The target is a RING-type E3 ubiquitin transferase from Emiliania huxleyi, possibly just one domain of it.

Target sequence: PELLEQLQCPLSLDFMKDPVMAASGQTYERAAIEKWLAMGKRTDPMSGQQLEHTDLVPNVLVRSL

The binder is a nanobody (VHH), starting from: QVKLQQSGGGLVQPGGSLRLSCAASESFSSNDALGWYRQAPGNQRELVATIYVGDATMYADSVKGRFTISRDNAKNTVYLQMNNLEPGDTAVYYCNLLRGLGGGRFRSYWGQGTQVTVSS

Here is the predicted structure of the unmutated complex.
């Protein structure tokens, strides 16, 4: 249960197919976090932390699971 | 263990309004995101509306402008105000509490579901 929740995107609540890490360090499904950023939002959805940048880095560990 | 008790819902004519409520068994944390999801028979569950940390909201395109999510921290309750309802809004609606645990981890809690039926 705990591992399965790590594999789910906090924005979509679905298993992530393309997990990416935001500037905050939080991992999301790429399409979900891209939609968030496209709405003009610049905070991390789960922490409220201001994002220093909008670059998204593939989360290789989560993808390999 | 957070428990979520839903109320509201029911049968309504097109164009009508309903307000769904979801009461949590404990206070909301500053790391909680609160949301509403719905599932019609034969379909996958879909996001309807969510309040994230910092009170930023996200809505499905199909409900934007008609539905409003809100919360009352004193009552440990999240609401979904649904206006101008359409038959396509017919579904079981579920509330969700997503609690951040630190280190990029979270835990999800679901309410029991509330039927909303919009029929002419």
């Amino acid at each position: 249960p705990e591992l399965l929740e790590q594999l789910q995107c906090p924005l979509s609540l679905d298993f992530m197919k393309d997990p990416v890490m935001a500037a905050s360090g939080q991992t999301y499904e790429r399409a979900a976090i891209e939609k968030w950023l496209a709405m003009g939002k610049r905070t991390d959805p789960m922490s409220g932390q201001q994002l220093e940048h909008t670059d998204l880095v593939p989360n290789v560990l989560v993808r390999s699971l | 263990q957070v428990k979520l008790q839903q109320s509201g819902g029911g049968l309504v004519q097109p164009g009508g309004s309903l307000r769904l409520s979801c009461a949590a068994s404990e206070s909301f944390s500053s790391n909680d995101a609160l949301g509403w999801y719905r599932q019609a028979p034969g379909n996958q569950r879909e996001l309807v509306a969510t309040i994230y940390v910092g009170d930023a909201t996200m809505y499905a395109d199909s409900v934007k402008g008609r539905f409003t999510i809100s919360r009352d921290n004193a009552k440990n309750t999240v609401y979904l105000q649904m206006n101008n309802l359409e038959p396509g809004d017919t579904a079981v609606y579920y509330c969700n509490l997503l609690r951040g645990l630190g280190g990029g981890r979270f835990r999800s809690y679901w309410g029991q579901g509330t039927q909303v039926t919009v029929s002419s």

The target site takes in loop stretches around Cys9 to Asp14 and Pro45 to Gly48, a short strand at Gly25 and Gln26, and helical residues such as Glu5, Lys35 and Trp36. Numbering is sequential along each chain, not by an antibody scheme.

All structures and binding effects here are computed by a structure prediction model, not measured. Each trial makes substitutions in the nanobody and is compared with the reference, the best design so far.

## Trial 1: Y52E

Tyr52 sits in CDR2, with no assignable contacts because the starting design has no reliable pose. The Y52E variant looks like a worse binder than the reference in the prediction. It has no reliable pose either, so contacts cannot explain the cost of trading a ring for a negative charge.

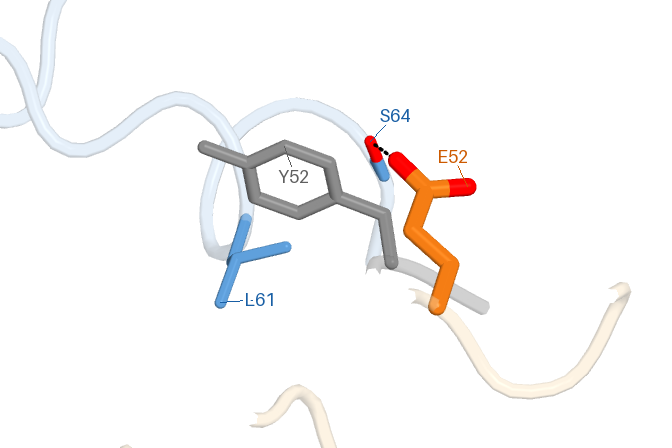
Y52E near target Leu61 and Ser64, with the old binder laid onto the new pose, the old side chain gray, the new one orange and target residues blue. Only one of the repeated predictions is pictured each time, with dashes for its possible hydrogen bonds; the text follows the consensus of the predictions, so the two can differ.

## Trial 2: F106G

Phe106, in CDR3, likewise has no defined partners. With F106G, the binder is predicted to bind more weakly than the reference. Its placement stays uncertain, but glycine removes a large hydrophobic side chain and loosens the loop, and either could hurt.

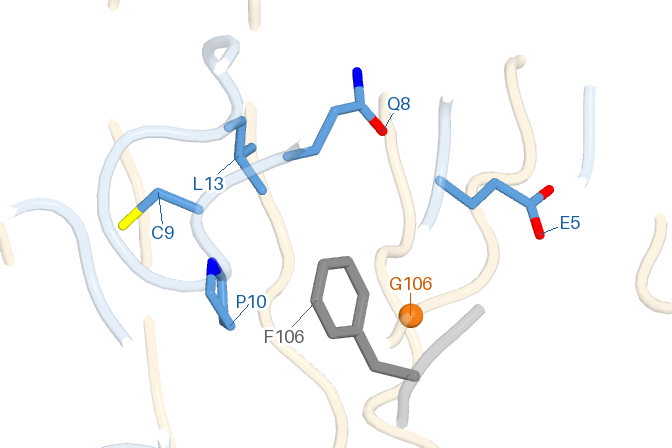
F106G with target Glu5, Gln8, Cys9, Pro10 and Leu13.

## Trial 3: V53I + R105Y

Neither Val53 in CDR2 nor Arg105 in CDR3 has dependable contacts. The binder with V53I + R105Y is expected to underperform the reference. There is still no settled pose to show whether the extra bulk at 53 or the lost charge at 105 matters.

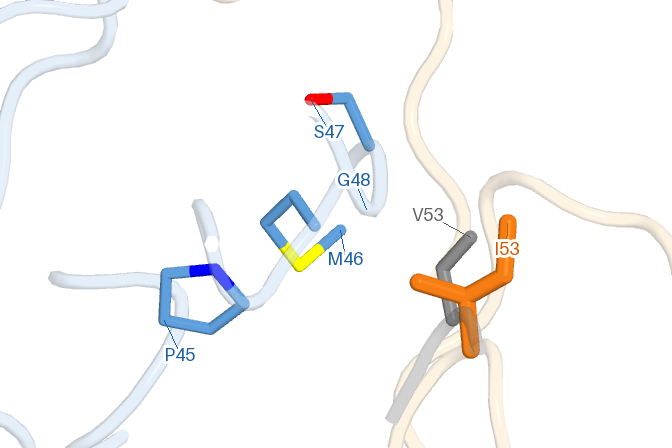
V53I with target Pro45, Met46, Ser47 and Gly48.

## Trial 4: Y59F + F106W

This takes the hydroxyl off CDR2 Tyr59 and enlarges the ring of CDR3 Phe106, neither of which has established contacts. Per the model, Y59F + F106W probably boosts affinity, and it becomes the reference.

A defined pose now appears. Trp106 lies against target Glu5, Gln8, Pro10, Leu13 and Met46, while Phe59 only grazes target Lys35. The broad indole plausibly anchors CDR3 on this partly hydrophobic patch, though the two substitutions are not tested separately.

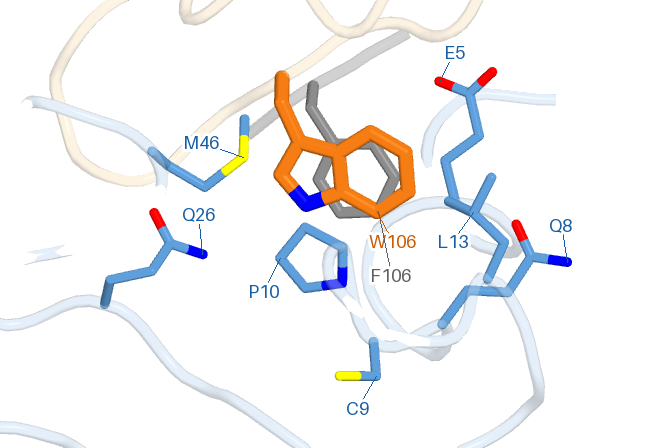
F106W with target Glu5, Gln8, Cys9, Pro10, Leu13, Gln26 and Met46.

## Trial 5: Y52P

In the reference, Tyr52 rests on target Leu11, Trp36 and Pro45. The Y52P variant looks like a far worse binder in the prediction and is dropped. The pose is no longer reliable, probably because proline cannot cover that hydrophobic surface and also constrains the CDR2 backbone.

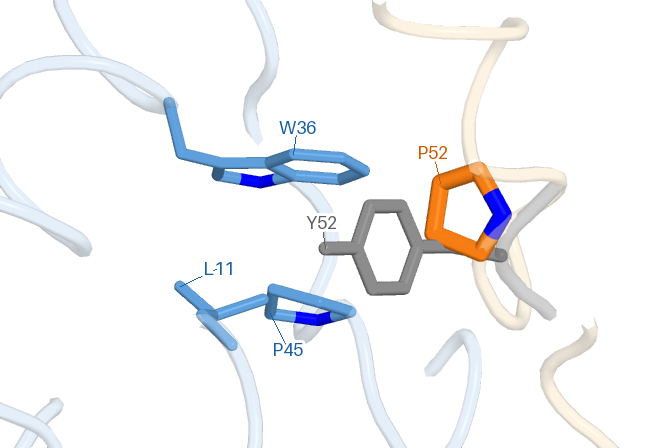
Y52P laid onto the earlier design's pose, with target Leu11, Trp36 and Pro45.

## Trial 6: V53R + F59V + L98Y

Val53 makes a backbone-to-backbone hydrogen bond with target Pro45 and packs against Met46, Ser47 and Gly48. Phe59 skims target Lys35, and CDR3 Leu98 contacts target Leu13 and Met46. This variant is computed to bind far more weakly than the reference.

The model cannot place it with confidence. Arginine at 53 or tyrosine at 98 may crowd spots that suit compact nonpolar residues, but no single substitution can be blamed.

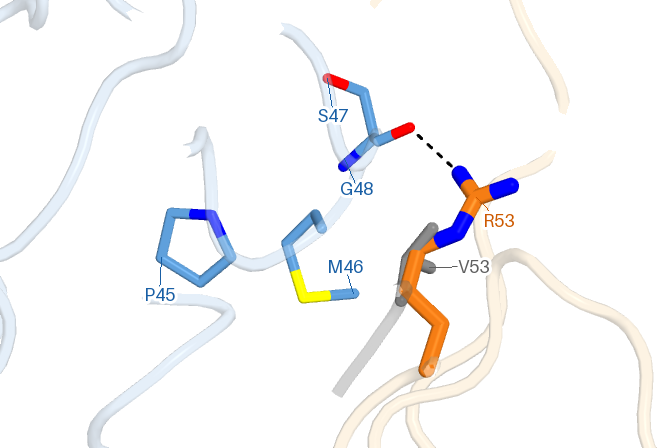
V53R with target Pro45, Met46, Ser47 and Gly48.

## Trial 7: Y52L + F59Y + W106Y

Tyr52 covers target Leu11, Trp36 and Pro45, Phe59 brushes Lys35, and Trp106 fills the patch around target Pro10, Leu13 and Met46. The binder with Y52L + F59Y + W106Y is predicted to fall far short of the reference.

No dependable pose remains. Shrinking both aromatic side chains at 52 and 106 probably gives up too much packing, although the restored hydroxyl at 59 could contribute.

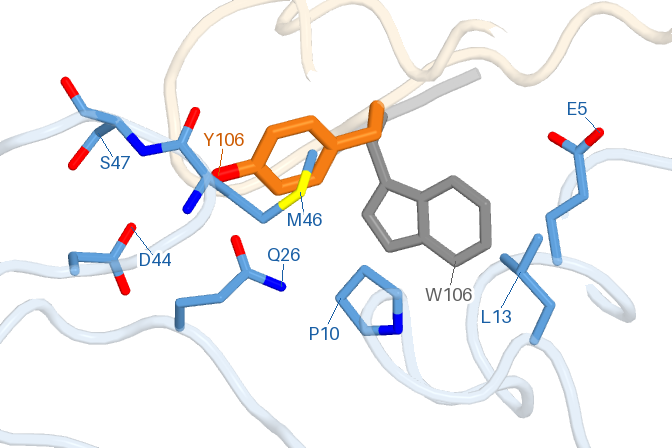
W106Y laid onto the earlier design's pose, with target Glu5, Pro10, Leu13, Gln26 and Met46.

## Trial 8: S108V

Ser108 in CDR3 makes only glancing contact with target Glu5 and Leu13. According to the model, S108V probably raises affinity, so it is carried forward.

The Val108 backbone hydrogen-bonds to target Glu5. Nearby, binder Arg105, Trp106 and Arg107 gain packing on target Gln6, Cys9 and Glu5, respectively, while framework Asp61 loses its salt bridge to target Lys35. Valine favors an extended backbone, so it may help by shaping this stretch of CDR3.

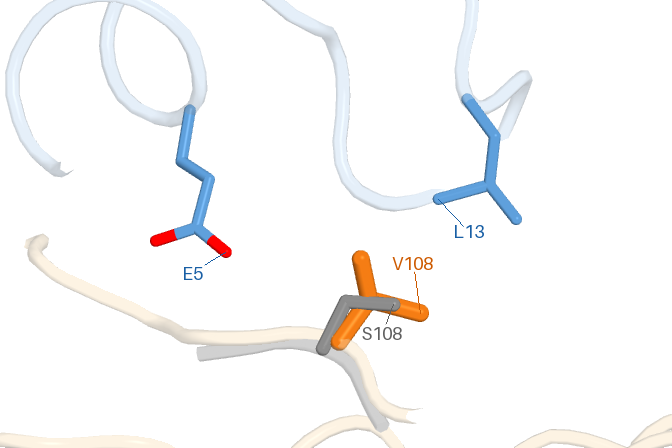
S108V with target Glu5 and Leu13.

## Trial 9: Y52A + V53I + R107I

Tyr52 sits on target Leu11, Trp36 and Pro45, and Val53 runs along the target's Pro45 to Gly48 loop. CDR3 Arg107 packs against target Glu5 and forms a salt bridge with it. As modelled, this variant looks like a much worse binder than the reference.

Confidence in the pose is lost. Removing both a ring and a charge pair is a plausible cause, though their effects cannot be separated from that of V53I.

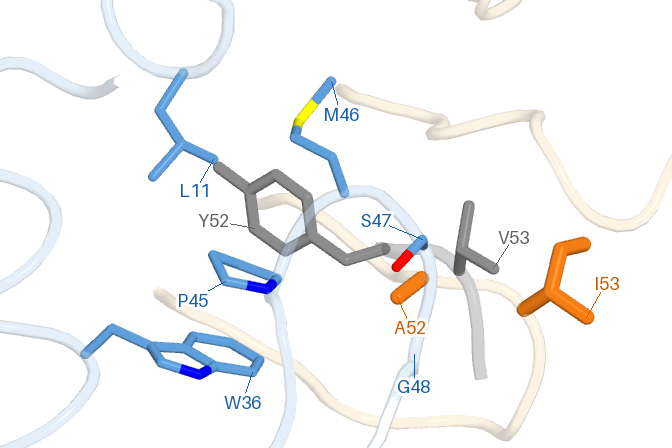
V53I and Y52A with target Leu11, Trp36 and Pro45 to Gly48.

## Trial 10: A33P

Ala33 in CDR1 has no consistent target contact. With A33P, the binder is predicted to bind about as strongly as the reference, which stays unchanged.

Pro33 reaches target Met46, and binder Met58 and Leu98 pick up target Lys35 and Pro10, respectively. Binder Val53, however, loses its hydrogen bond to target Pro45 and its packing on Met46 and Ser47. The gains and losses seem to cancel.

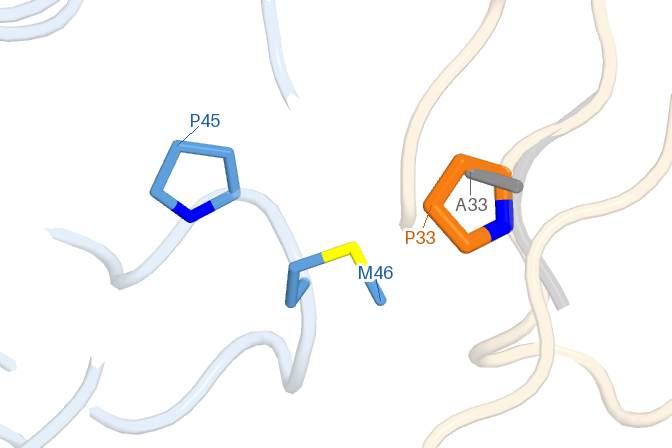
A33P with target Pro45 and Met46.

## Trial 11: Y52F + G100M

Tyr52 contacts target Leu11, Trp36 and Pro45, while CDR3 Gly100 just brushes target Met46. The binder with Y52F + G100M is expected to underperform the reference.

Phe52 keeps the old partners and joins Met100 in packing on target Met46, and binder Leu98 gains target Pro10. Yet binder Val53 and Gly104 lose backbone hydrogen bonds to target Pro45 and Gln26, respectively, and Ala56 leaves target Lys41. The added hydrophobic contact apparently does not make up for these losses.

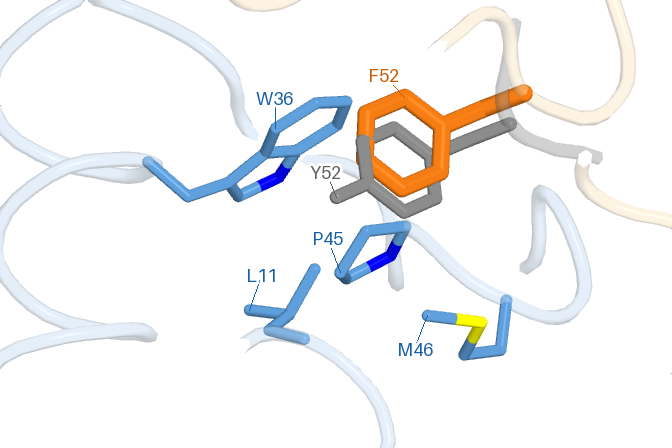
Y52F with target Leu11, Trp36, Pro45 and Met46.

## Trial 12: Y52H + G100S + G104Y

Tyr52 and Gly100 start with the same contacts as in the previous trial, and the backbone of CDR3 Gly104 hydrogen-bonds to target Gln26. The model suggests that this combination improves affinity, and it becomes the reference.

Tyr104 packs on target Gly25 and Gln26 and hydrogen-bonds to the Ser24 backbone. His52 retains only target Trp36, and Ser100 still grazes Met46. Elsewhere, framework Tyr37 hydrogen-bonds to the target's Leu11 backbone, and target Lys35 gains packing from binder Met58 and a hydrogen bond from the Phe59 backbone. Val53 loses its hold on target Pro45, Met46 and Ser47.

Tyr104 is an appealing explanation, since a flat ring can lie close over a glycine, but it is not tested alone.

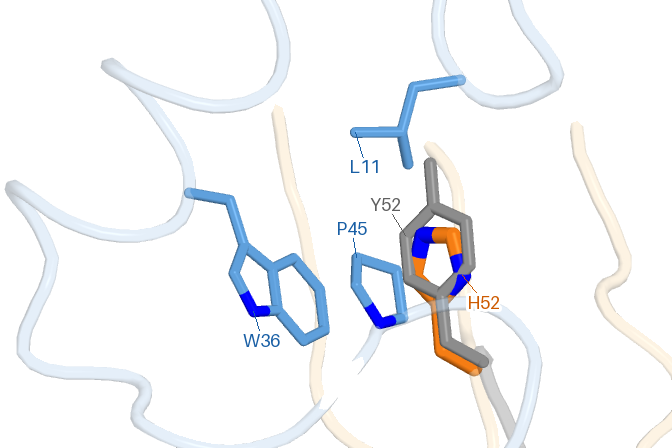
Y52H with target Leu11, Trp36 and Pro45.

## Trial 13: S29F + A33P

Neither Ser29 nor Ala33, both in CDR1, touches the target consistently. The S29F + A33P variant looks like a better binder in the prediction, and both substitutions are kept.

Pro33 packs on target Met46, while Phe29 makes no steady contact. Binder His52 now packs on target Pro45 and hydrogen-bonds to its backbone, and Val53 gains target Gly48. A33P alone was neutral earlier, so it may suit the new background better, or Phe29 may act indirectly.

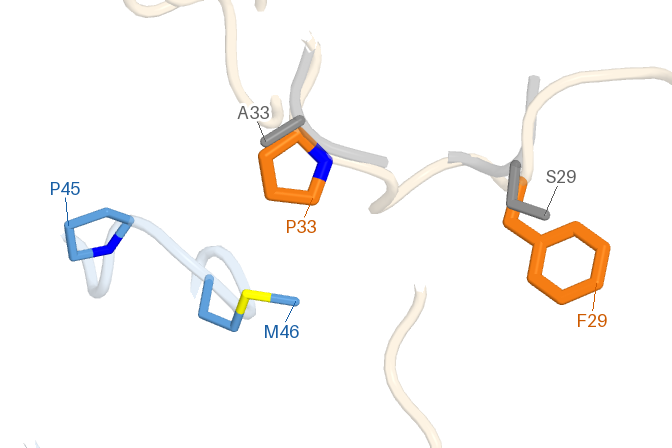
A33P and S29F with target Pro45 and Met46.

## Trial 14: P33A + W106R

Pro33 rests on target Met46, and Trp106 spans target Glu5, Gln8, Cys9, Pro10, Leu13 and Met46. This variant is computed to bind far more weakly than the reference.

It has no reliable pose. Earlier references docked with Ala33, so the likelier cause is W106R, which puts a flexible, charged side chain where a flat indole sat.

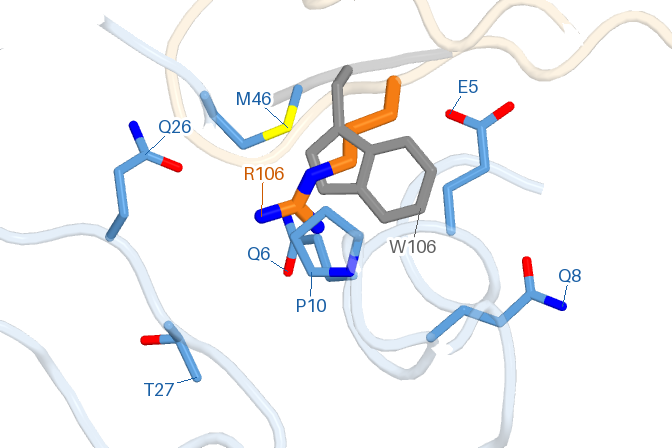
W106R with target Glu5, Gln6, Gln8, Pro10, Gln26 and Met46.

## Trial 15: P33S + V108L

Pro33 packs against target Met46, and Val108 now only skims target Glu5 and Leu13. The binder with P33S + V108L is predicted to underperform the reference.

Ser33 makes only faint contact with target Pro45 and Met46. Leu108 packs on target Leu13, but binder Leu98 loses that partner, suggesting the two compete. Binder His52 also loses its hydrogen bond to target Pro45, and Val53 leaves Gly48, perhaps because Pro33 was supporting CDR2.

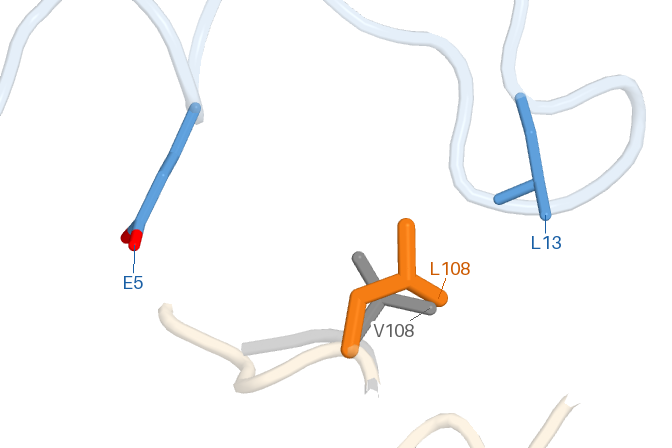
V108L with target Glu5 and Leu13.

## Trial 16: H52F + Y104L

His52 packs on target Trp36 and Pro45 and hydrogen-bonds to the Pro45 backbone. Tyr104 covers target Gly25 and Gln26, with hydrogen bonds to Ser24 and Gln26. Per the model, H52F + Y104L probably lowers affinity, so it is not kept.

Phe52 packs on target Leu11, Trp36 and Pro45, while Leu104 keeps only Gly25. Binder Tyr37 and Val108 gain hydrogen bonds to target Ser12 and Glu5, respectively, but Val53 loses target Gly48 and Met58 loses Leu11. Neither new side chain can donate a hydrogen bond, which may explain the decline.

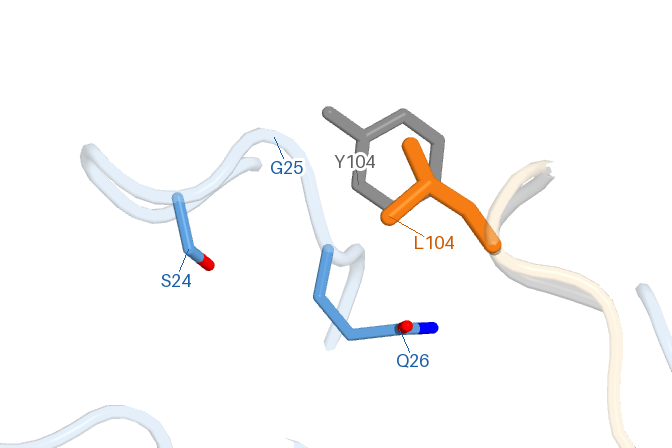
Y104L with target Ser24, Gly25 and Gln26.

## What the predictions favor

The best design comes from trial 13 and carries S29F + A33P + Y52H + Y59F + G100S + G104Y + F106W + S108V. It has a confidently modelled interface and is predicted to bind far better than the start.

Its sequence: QVKLQQSGGGLVQPGGSLRLSCAASESFFSNDPLGWYRQAPGNQRELVATIHVGDATMFADSVKGRFTISRDNAKNTVYLQMNNLEPGDTAVYYCNLLRSLGGYRWRVYWGQGTQVTVSS

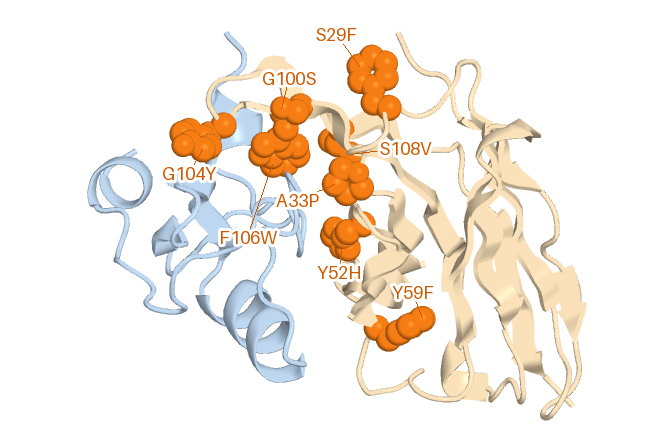
The final complex, with the target pale blue, the binder pale orange and side chains that differ from the start as orange spheres.

In CDR3, the predictions favor tryptophan at 106, spread over target Pro10, Leu13 and Met46, with Leu98 sharing that patch. They also favor tyrosine at 104 against target Ser24 to Gln26, and valine over serine at 108. Arg107 supplies a positive charge for target Glu2 and Glu5.

Around target Trp36 and Pro45, the preferred arrangement is a hydrogen-bonding aromatic residue at binder position 52, here histidine, with a compact Val53 beside it and Pro33 against target Met46. Binder Met58 covers target Leu11, Lys35, Trp36 and Met39. The framework contributes too, with Tyr37 and Arg45 hydrogen-bonding to the target backbone at Leu11 and Leu13, and Asp61 again pairing with target Lys35.

The predictions argue against replacing Trp106, putting a nonaromatic residue at 52, or adding hydrophobic contact at the expense of hydrogen bonds. Many of these preferences come from combined substitutions, so the evidence for any single residue is weaker than for the set.